The target is a bacterial CdiI immunity protein domain-containing protein, or possibly one domain of it: MRVGKHTIFMIKFITDFINGEIERYFFDLDYSAYVIEHFPHMEYENSELADKFAHTVDRAYELGTSPGLSDEEFRMEIANAFNEWLGEKRPNLI

The starting binder is a nanobody: QVQLVESGGGMVQPGGSLRLSCAASGFISQFAWMSWVRRAPGKGPEWVSTILLGWDVTSYADSVKGRFTISRDNAKNTLYLQMNSLKPEDTALYYCAREFVRLGKPAFDHWGQGTQVTVSS

Structure prediction before any mutation:
């Protein structure tokens, strides 16, 4: 799958959070600013994929203030939304 | 702890091909970015290629586009770099590493020991 540089940036940022390389606090500090900066460019790169980001990952982020979610539960919701965004994943190694 | 071991380097003539391997031990997430980075004699590290394991999202440095292909083998827990149409400027010590983004710049951890590629007539 080929994607533009702004879409790749957002994919890397989100996967760094999912992988635990970025804690929730720092993810929240940068998330909105990165969406504001990169989303318009993502639309130029691939409008369909950018629209899907808005309806999957960005929506999951907005809902992440739901009562009862731990940081780990929130991380899993973002991971689920990421899977929806990029589509069916290939089998992976452990 | 993840350990990475590169192999497949050697001497080859210009225009030749090599396939580098990076065998991983330990768990590597499907959300991981794995990269090939090279260090030519007297030069700093140069990023070559990266792949997002779960989705095979790939990116390449301009200097290698069309000649190099990054791939993985799920069954062998192994990352590959197929290098074709090799040039003397491809001579370097090649490393595989886990990549992550830090404020718009790539950062790498879990480096292997590297494998030497030498392209000379």
């Amino acid at each position: 799958m080929r994607v533009g540089k702004h879409t790749i940036f957002m994919i890397k940022f989100i996967t760094d959070f999912i992988n635990g390389e970025i804690e929730r606090y720092f993810f929240d500090l940068d998330y909105s600013a990165y969406v504001i900066e990169h989303f318009p460019h993502m639309e130029y790169e691939n409008s369909e994929l950018a629209d899907k980001f808005a309806h999957t990952v960005d929506r999951a982020y907005e809902l992440g203030t739901s009562p009862g979610l731990s940081d780990e539960e929130f991380r899993m919701e973002i991971a689920n939304a990421f899977n929806e965004w990029l589509g069916e994943k290939r089998p992976n190694l452990i | 702890q993840v350990q990475l071991v590169e192999s497949g380097g050697g001497m080859v003539q210009p225009g030749g091909s090599l396939r580098l391997s990076c065998a991983a031990s330990g768990f590597i997430s499907q959300f991981a970015w794995m990269s090939w980075v090279r260090r030519a004699p007297g030069k700093g590290p140069e990023w070559v290629s990266t792949i997002l394991l779960g989705w095979d999202v790939t990116s390449y440095a301009d200097s290698v586009k069309g000649r190099f292909t990054i791939s993985r083998d799920n069954a062998k827990n192994t990352l590959y770099l197929q290098m074709n149409s090799l040039k003397p400027e491809d001579t370097a010590l090649y490393y595989c590493a886990r990549e992550f983004v830090r404020l718009g710049k790539p950062a790498f951890d879990h480096w292997g020991q590297g494998t030497q590629v030498t392209v000379s007539s």

The site spans two helical stretches of the target, roughly I8 to N19 and A79 to L86, and the loop running from G87 to I94. The nanobody's CDR1 reaches both stretches, CDR2 meets the second one and the loop, and CDR3 faces target K12, D16 and E21. Residues are numbered sequentially along each chain, not by an antibody scheme.

None of these binders was made or assayed, so all structures and binding effects are predictions. Each mutant is compared with the parent sequence, meaning the best design up to that point.

G104S, in CDR3, lowers predicted affinity. The glycine only grazes target F9, and with serine the binder cannot be placed reliably. The loop may need glycine's flexibility here.

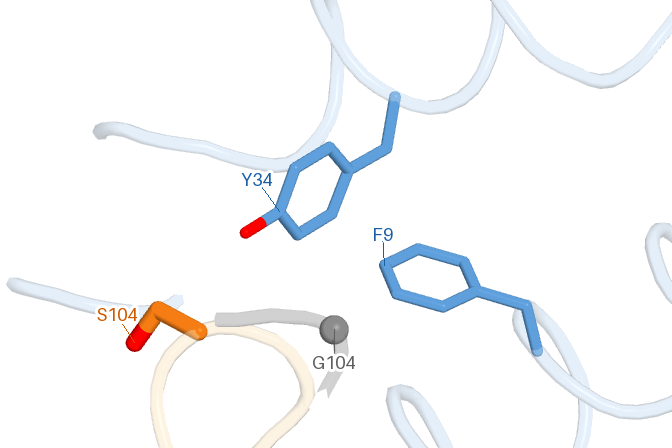
G104S overlaid on the parent's pose, with the old residue in gray, the new one in orange, and target F9 and Y34 in blue. Dashes in these pictures mark polar contacts in a single prediction; the text goes by what most predictions agree on, which may be fewer bonds.

With F31Y, in CDR1, the modelled interaction gets much stronger. Tyrosine keeps phenylalanine's contacts with target T15, I18 and F82, along with the backbone hydrogen bond to N19. It also rests against target N83 and hydrogen-bonds to it, so the added hydroxyl probably anchors a ring that already fits. This mutant becomes the parent sequence.

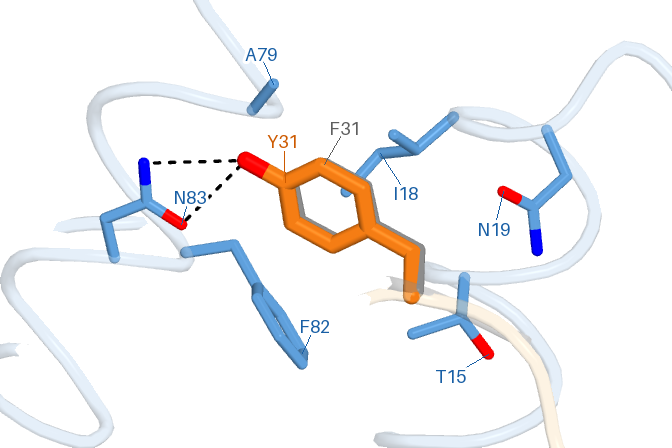
F31Y among target T15, I18, N19, A79, F82 and N83.

The same substitution in CDR3, F100Y, underperforms in silico. Either ring lies against target E21. Binder R72 gains a hydrogen bond to the backbone of target P91, but binder V101 loses its packing against target D16, which may be the greater cost.

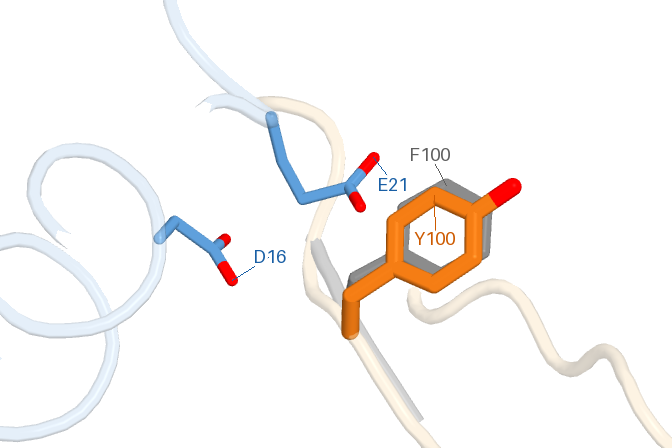
F100Y beside target D16 and E21.

L52I, in CDR2, is expected to be a much weaker binder. Leucine brushes target I11, T15, F82 and L86, while the isoleucine mutant has no dependable binding mode. Branching closer to the backbone may fit this spot poorly.

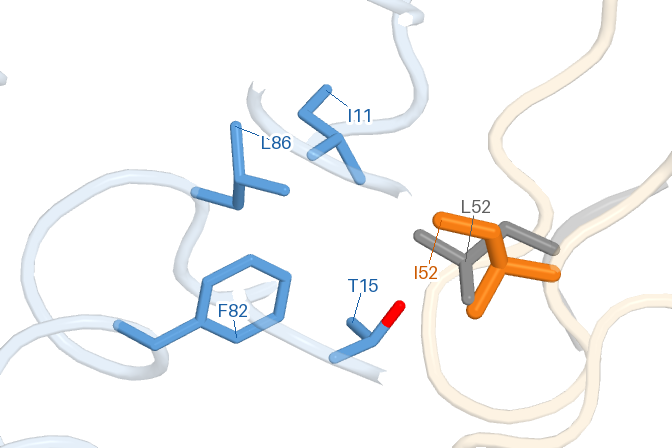
L52I with target I11, T15, F82 and L86.

Predicted affinity is also far lower for L52R. Leucine's light contacts again give way to an uncertain placement, plausibly because a long, charged side chain is ill suited to this mostly nonpolar patch.

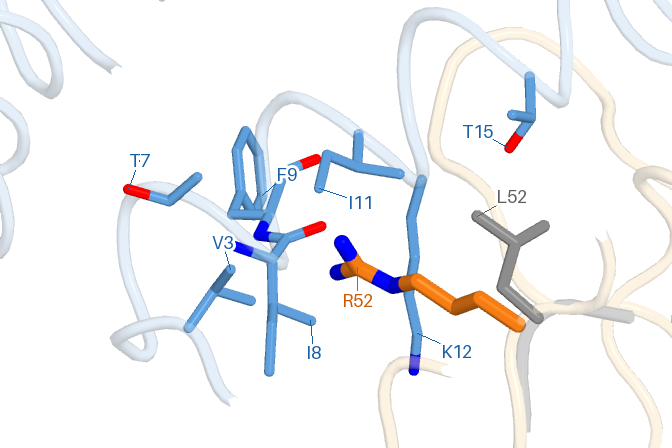
L52R overlaid on the parent's pose, near target I8, I11, K12 and T15.

V57Y, further along CDR2, weakens the modelled interaction sharply. Valine sits against target M1, whereas tyrosine leaves the binder's position unresolved. The ring may simply be too large.

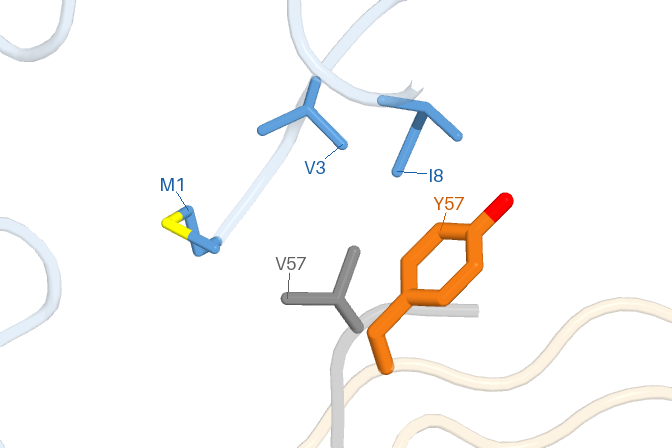
V57Y near target M1, V3 and I8.

At the start of CDR2, T50Q gives lower predicted affinity. Threonine scarcely reaches target K12, and glutamine forms a hydrogen bond to it. That apparent gain leaves the decline unexplained.

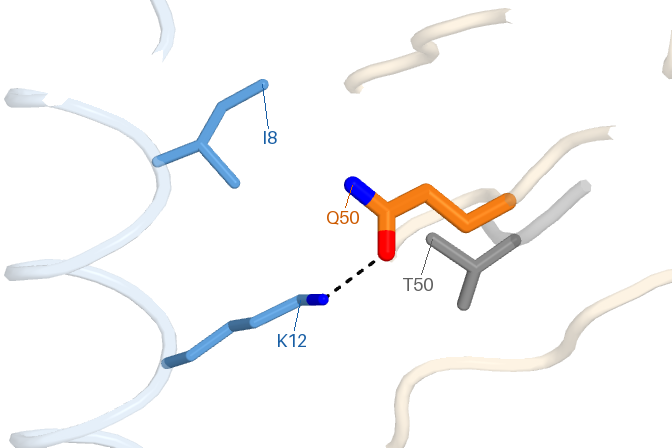
T50Q with target I8 and K12.

Q30N shortens a CDR1 side chain and underperforms badly in silico. Its contact moves from target K89 to L93. Binder W33 picks up target I8, but binder Y31 stops packing against target N83, suggesting that the substitution disturbs its neighbor.

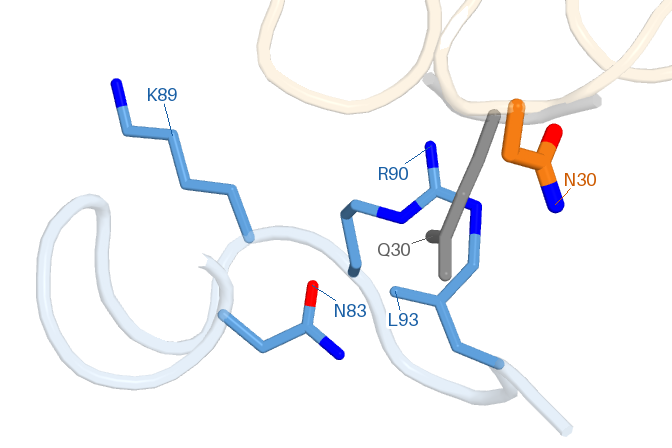
Q30N amid target N83, K89, R90 and L93.

In CDR2, W55Y is expected to bind much more weakly. Tryptophan covers target F82, N83 and L86 and hydrogen-bonds to the backbone of G87. Tyrosine retains that packing and extends it to target G87 and E88, but its hydrogen bond goes to N83. Binder L52 gains packing against target F82, while CDR3 loses some against target D16 and E21. Giving up the G87 bond may be part of the cost.

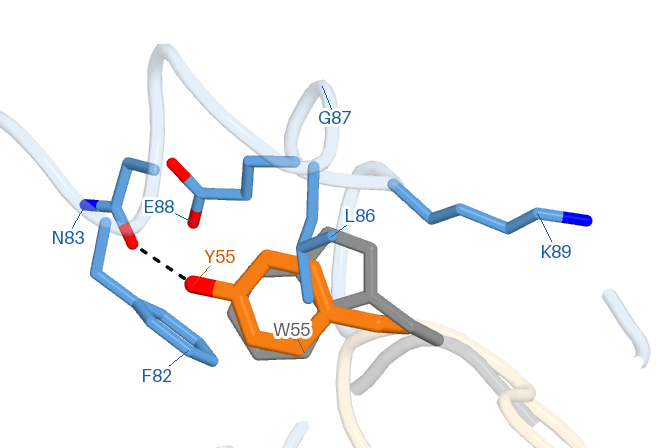
W55Y against target F82, N83 and L86 through K89.

The modelled interaction gets weaker with R98K, in CDR3. Arginine forms a salt bridge with target E21, while lysine, despite its matching charge, finds no lasting partner. The backbone hydrogen bond from binder V101 to target D16 also disappears.

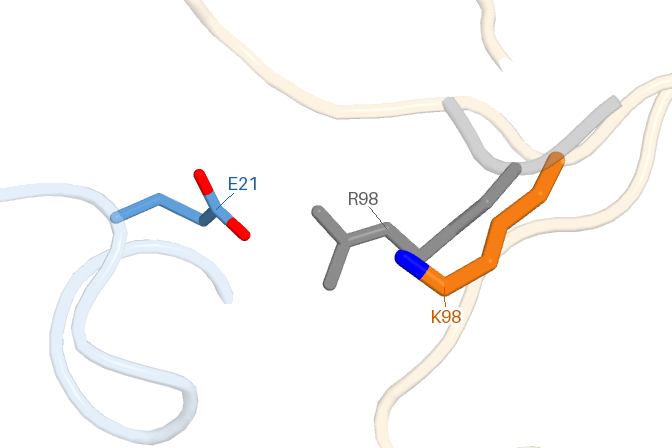
R98K opposite target E21.

R98Y likewise lowers predicted affinity. The same salt bridge and backbone bond are lost, as are binder S29's hydrogen bond to target N19 and binder Y31's packing against target T15. Both mutants suggest that holding E21 takes arginine's reach and broad charged tip.

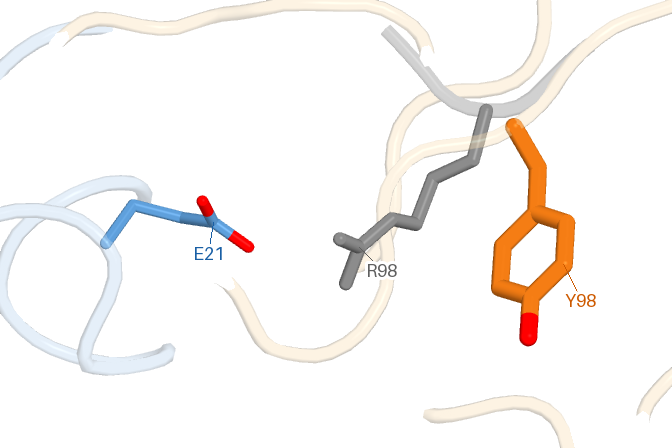
R98Y opposite target E21.

S59T, in CDR2, underperforms in silico. The added methyl group turns a glancing contact with target I8 into firmer packing. Elsewhere, though, binder S29 loses its hydrogen bond to target N19, which may outweigh the local gain.

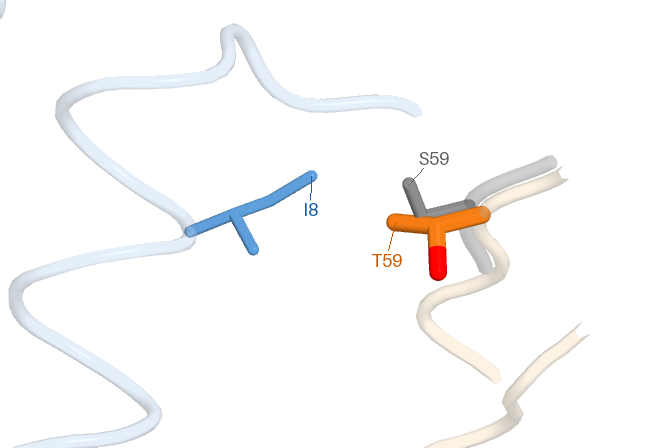
S59T next to target I8.

For D56Y, also in CDR2, predicted affinity is far lower. Aspartate's backbone hydrogen-bonds to that of target M1, while the tyrosine mutant yields no trustworthy arrangement. This part of the loop may have little room for bulk.

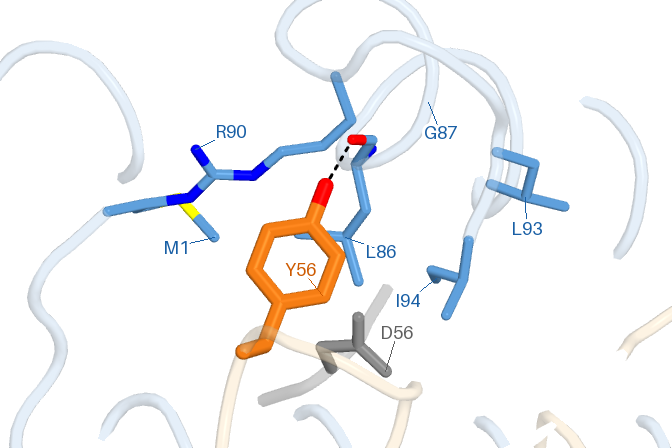
D56Y with target M1, L86, G87, R90, L93 and I94.

V101L, in CDR3, is expected to be a stronger binder. Leucine keeps the backbone hydrogen bond to target D16, but trades valine's packing against that acidic residue for target F9, K12 and F13. Aromatic rings and lysine's hydrocarbon stem are probably better company for a nonpolar side chain. V101L joins F31Y in the parent sequence.

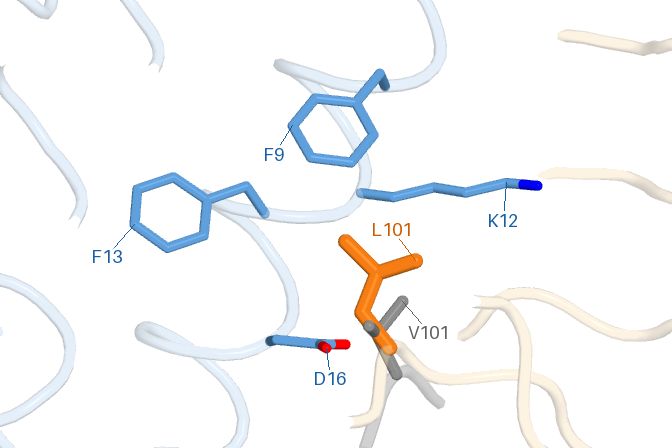
V101L among target F9, K12, F13 and D16.

T50S leaves predicted affinity about the same and is not carried forward. Serine, like threonine, just skims target K12. Taken with T50Q, this suggests that a small side chain suits the position and the methyl group matters little.

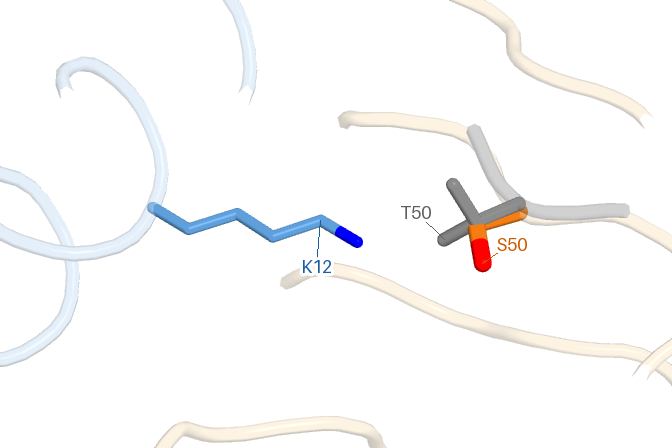
T50S near target K12.

W55Y, now made in the parent carrying L101, weakens the modelled interaction. Packing against target F82, N83 and L86 survives, and the hydrogen bond again moves from G87 to N83. Binder L52 gains packing against target F82, while binder Y31 loses it against N83, so the tyrosines may be competing for that residue.

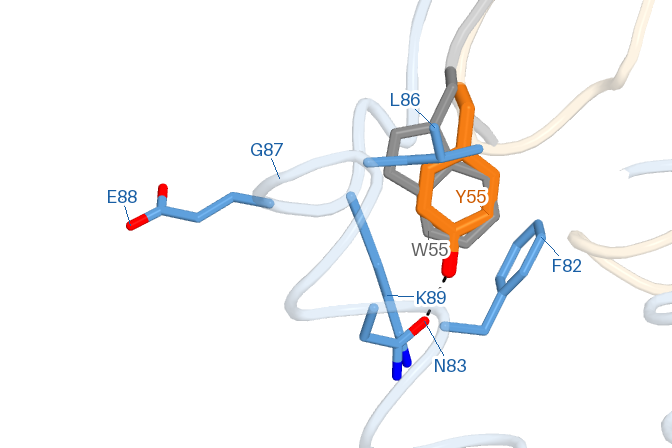
W55Y in the L101 background, with target F82, N83 and L86 through K89.

D56G outperforms the parent sequence in silico. In this parent, aspartate lies against target K89 and forms a salt bridge with it, whereas glycine only brushes target L93. New hydrogen bonds appear in the framework, from binder R72 to the backbone of target R90 and from the backbone of binder N74 to target N92. Unlike bulky tyrosine, glycine may let the target's loop settle against the framework. The substitution is kept.

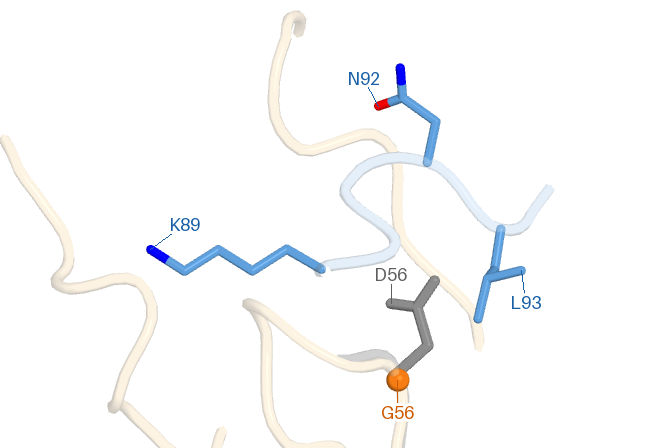
D56G near target K89, N92 and L93.

With W55K, predicted affinity falls steeply. Lysine keeps the bond to the backbone of target G87 and the contacts with N83 and L86, but loses F82 and K89. The binder shifts, and its G54, R72 and N74 lose their hydrogen bonds to the target's loop. The G87 bond alone appears insufficient without tryptophan's broad ring.

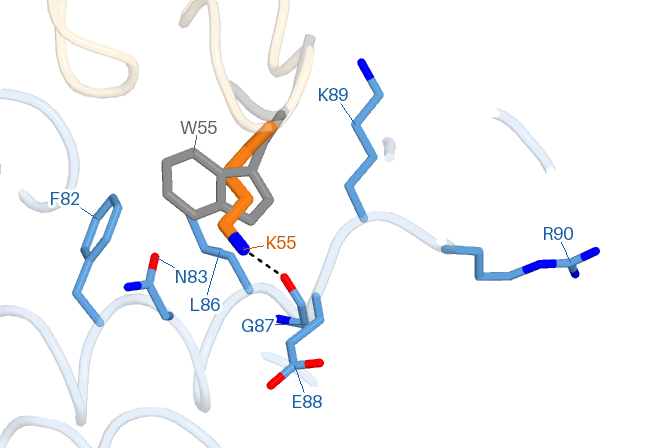
W55K with target F82, N83 and L86 through R90.

The best design carries F31Y, D56G and V101L, and is predicted to bind far more strongly than the start: QVQLVESGGGMVQPGGSLRLSCAASGFISQYAWMSWVRRAPGKGPEWVSTILLGWGVTSYADSVKGRFTISRDNAKNTLYLQMNSLKPEDTALYYCAREFLRLGKPAFDHWGQGTQVTVSS

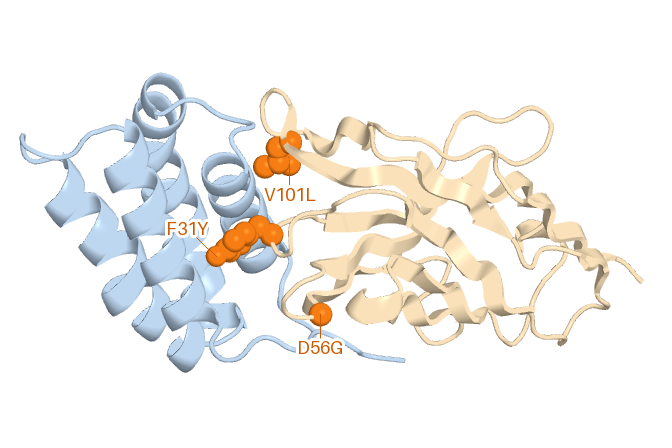
The final complex, with the target in pale blue, the binder in pale orange, and the substitutions F31Y, D56G and V101L as orange spheres.

Against this target, the predictions favor aromatic residues that both pack and hydrogen-bond. Binder Y31 spans the helical stretches and bonds to target N83, while binder W55 covers target F82 and L86 and bonds to the G87 backbone. Binder W33, never varied here, plays a similar part around target I11 and T15. In CDR3, they favor leucine at 101 for the patch at target F9 and F13, and arginine at 98 for target E21, alongside the unchanged salt bridge from binder E99 to target K12. Glycine is preferred at binder position 56, apparently helping the framework engage the target's terminal loop.

The predictions disfavor tyrosine at binder positions 56, 57 and 100, a long side chain at 50, and the replacements tried for L52 and W55. Even the conservative changes at binder Q30, S59 and G104 lower predicted affinity. A new contact is best judged together with whatever the rest of the interface gives up for it.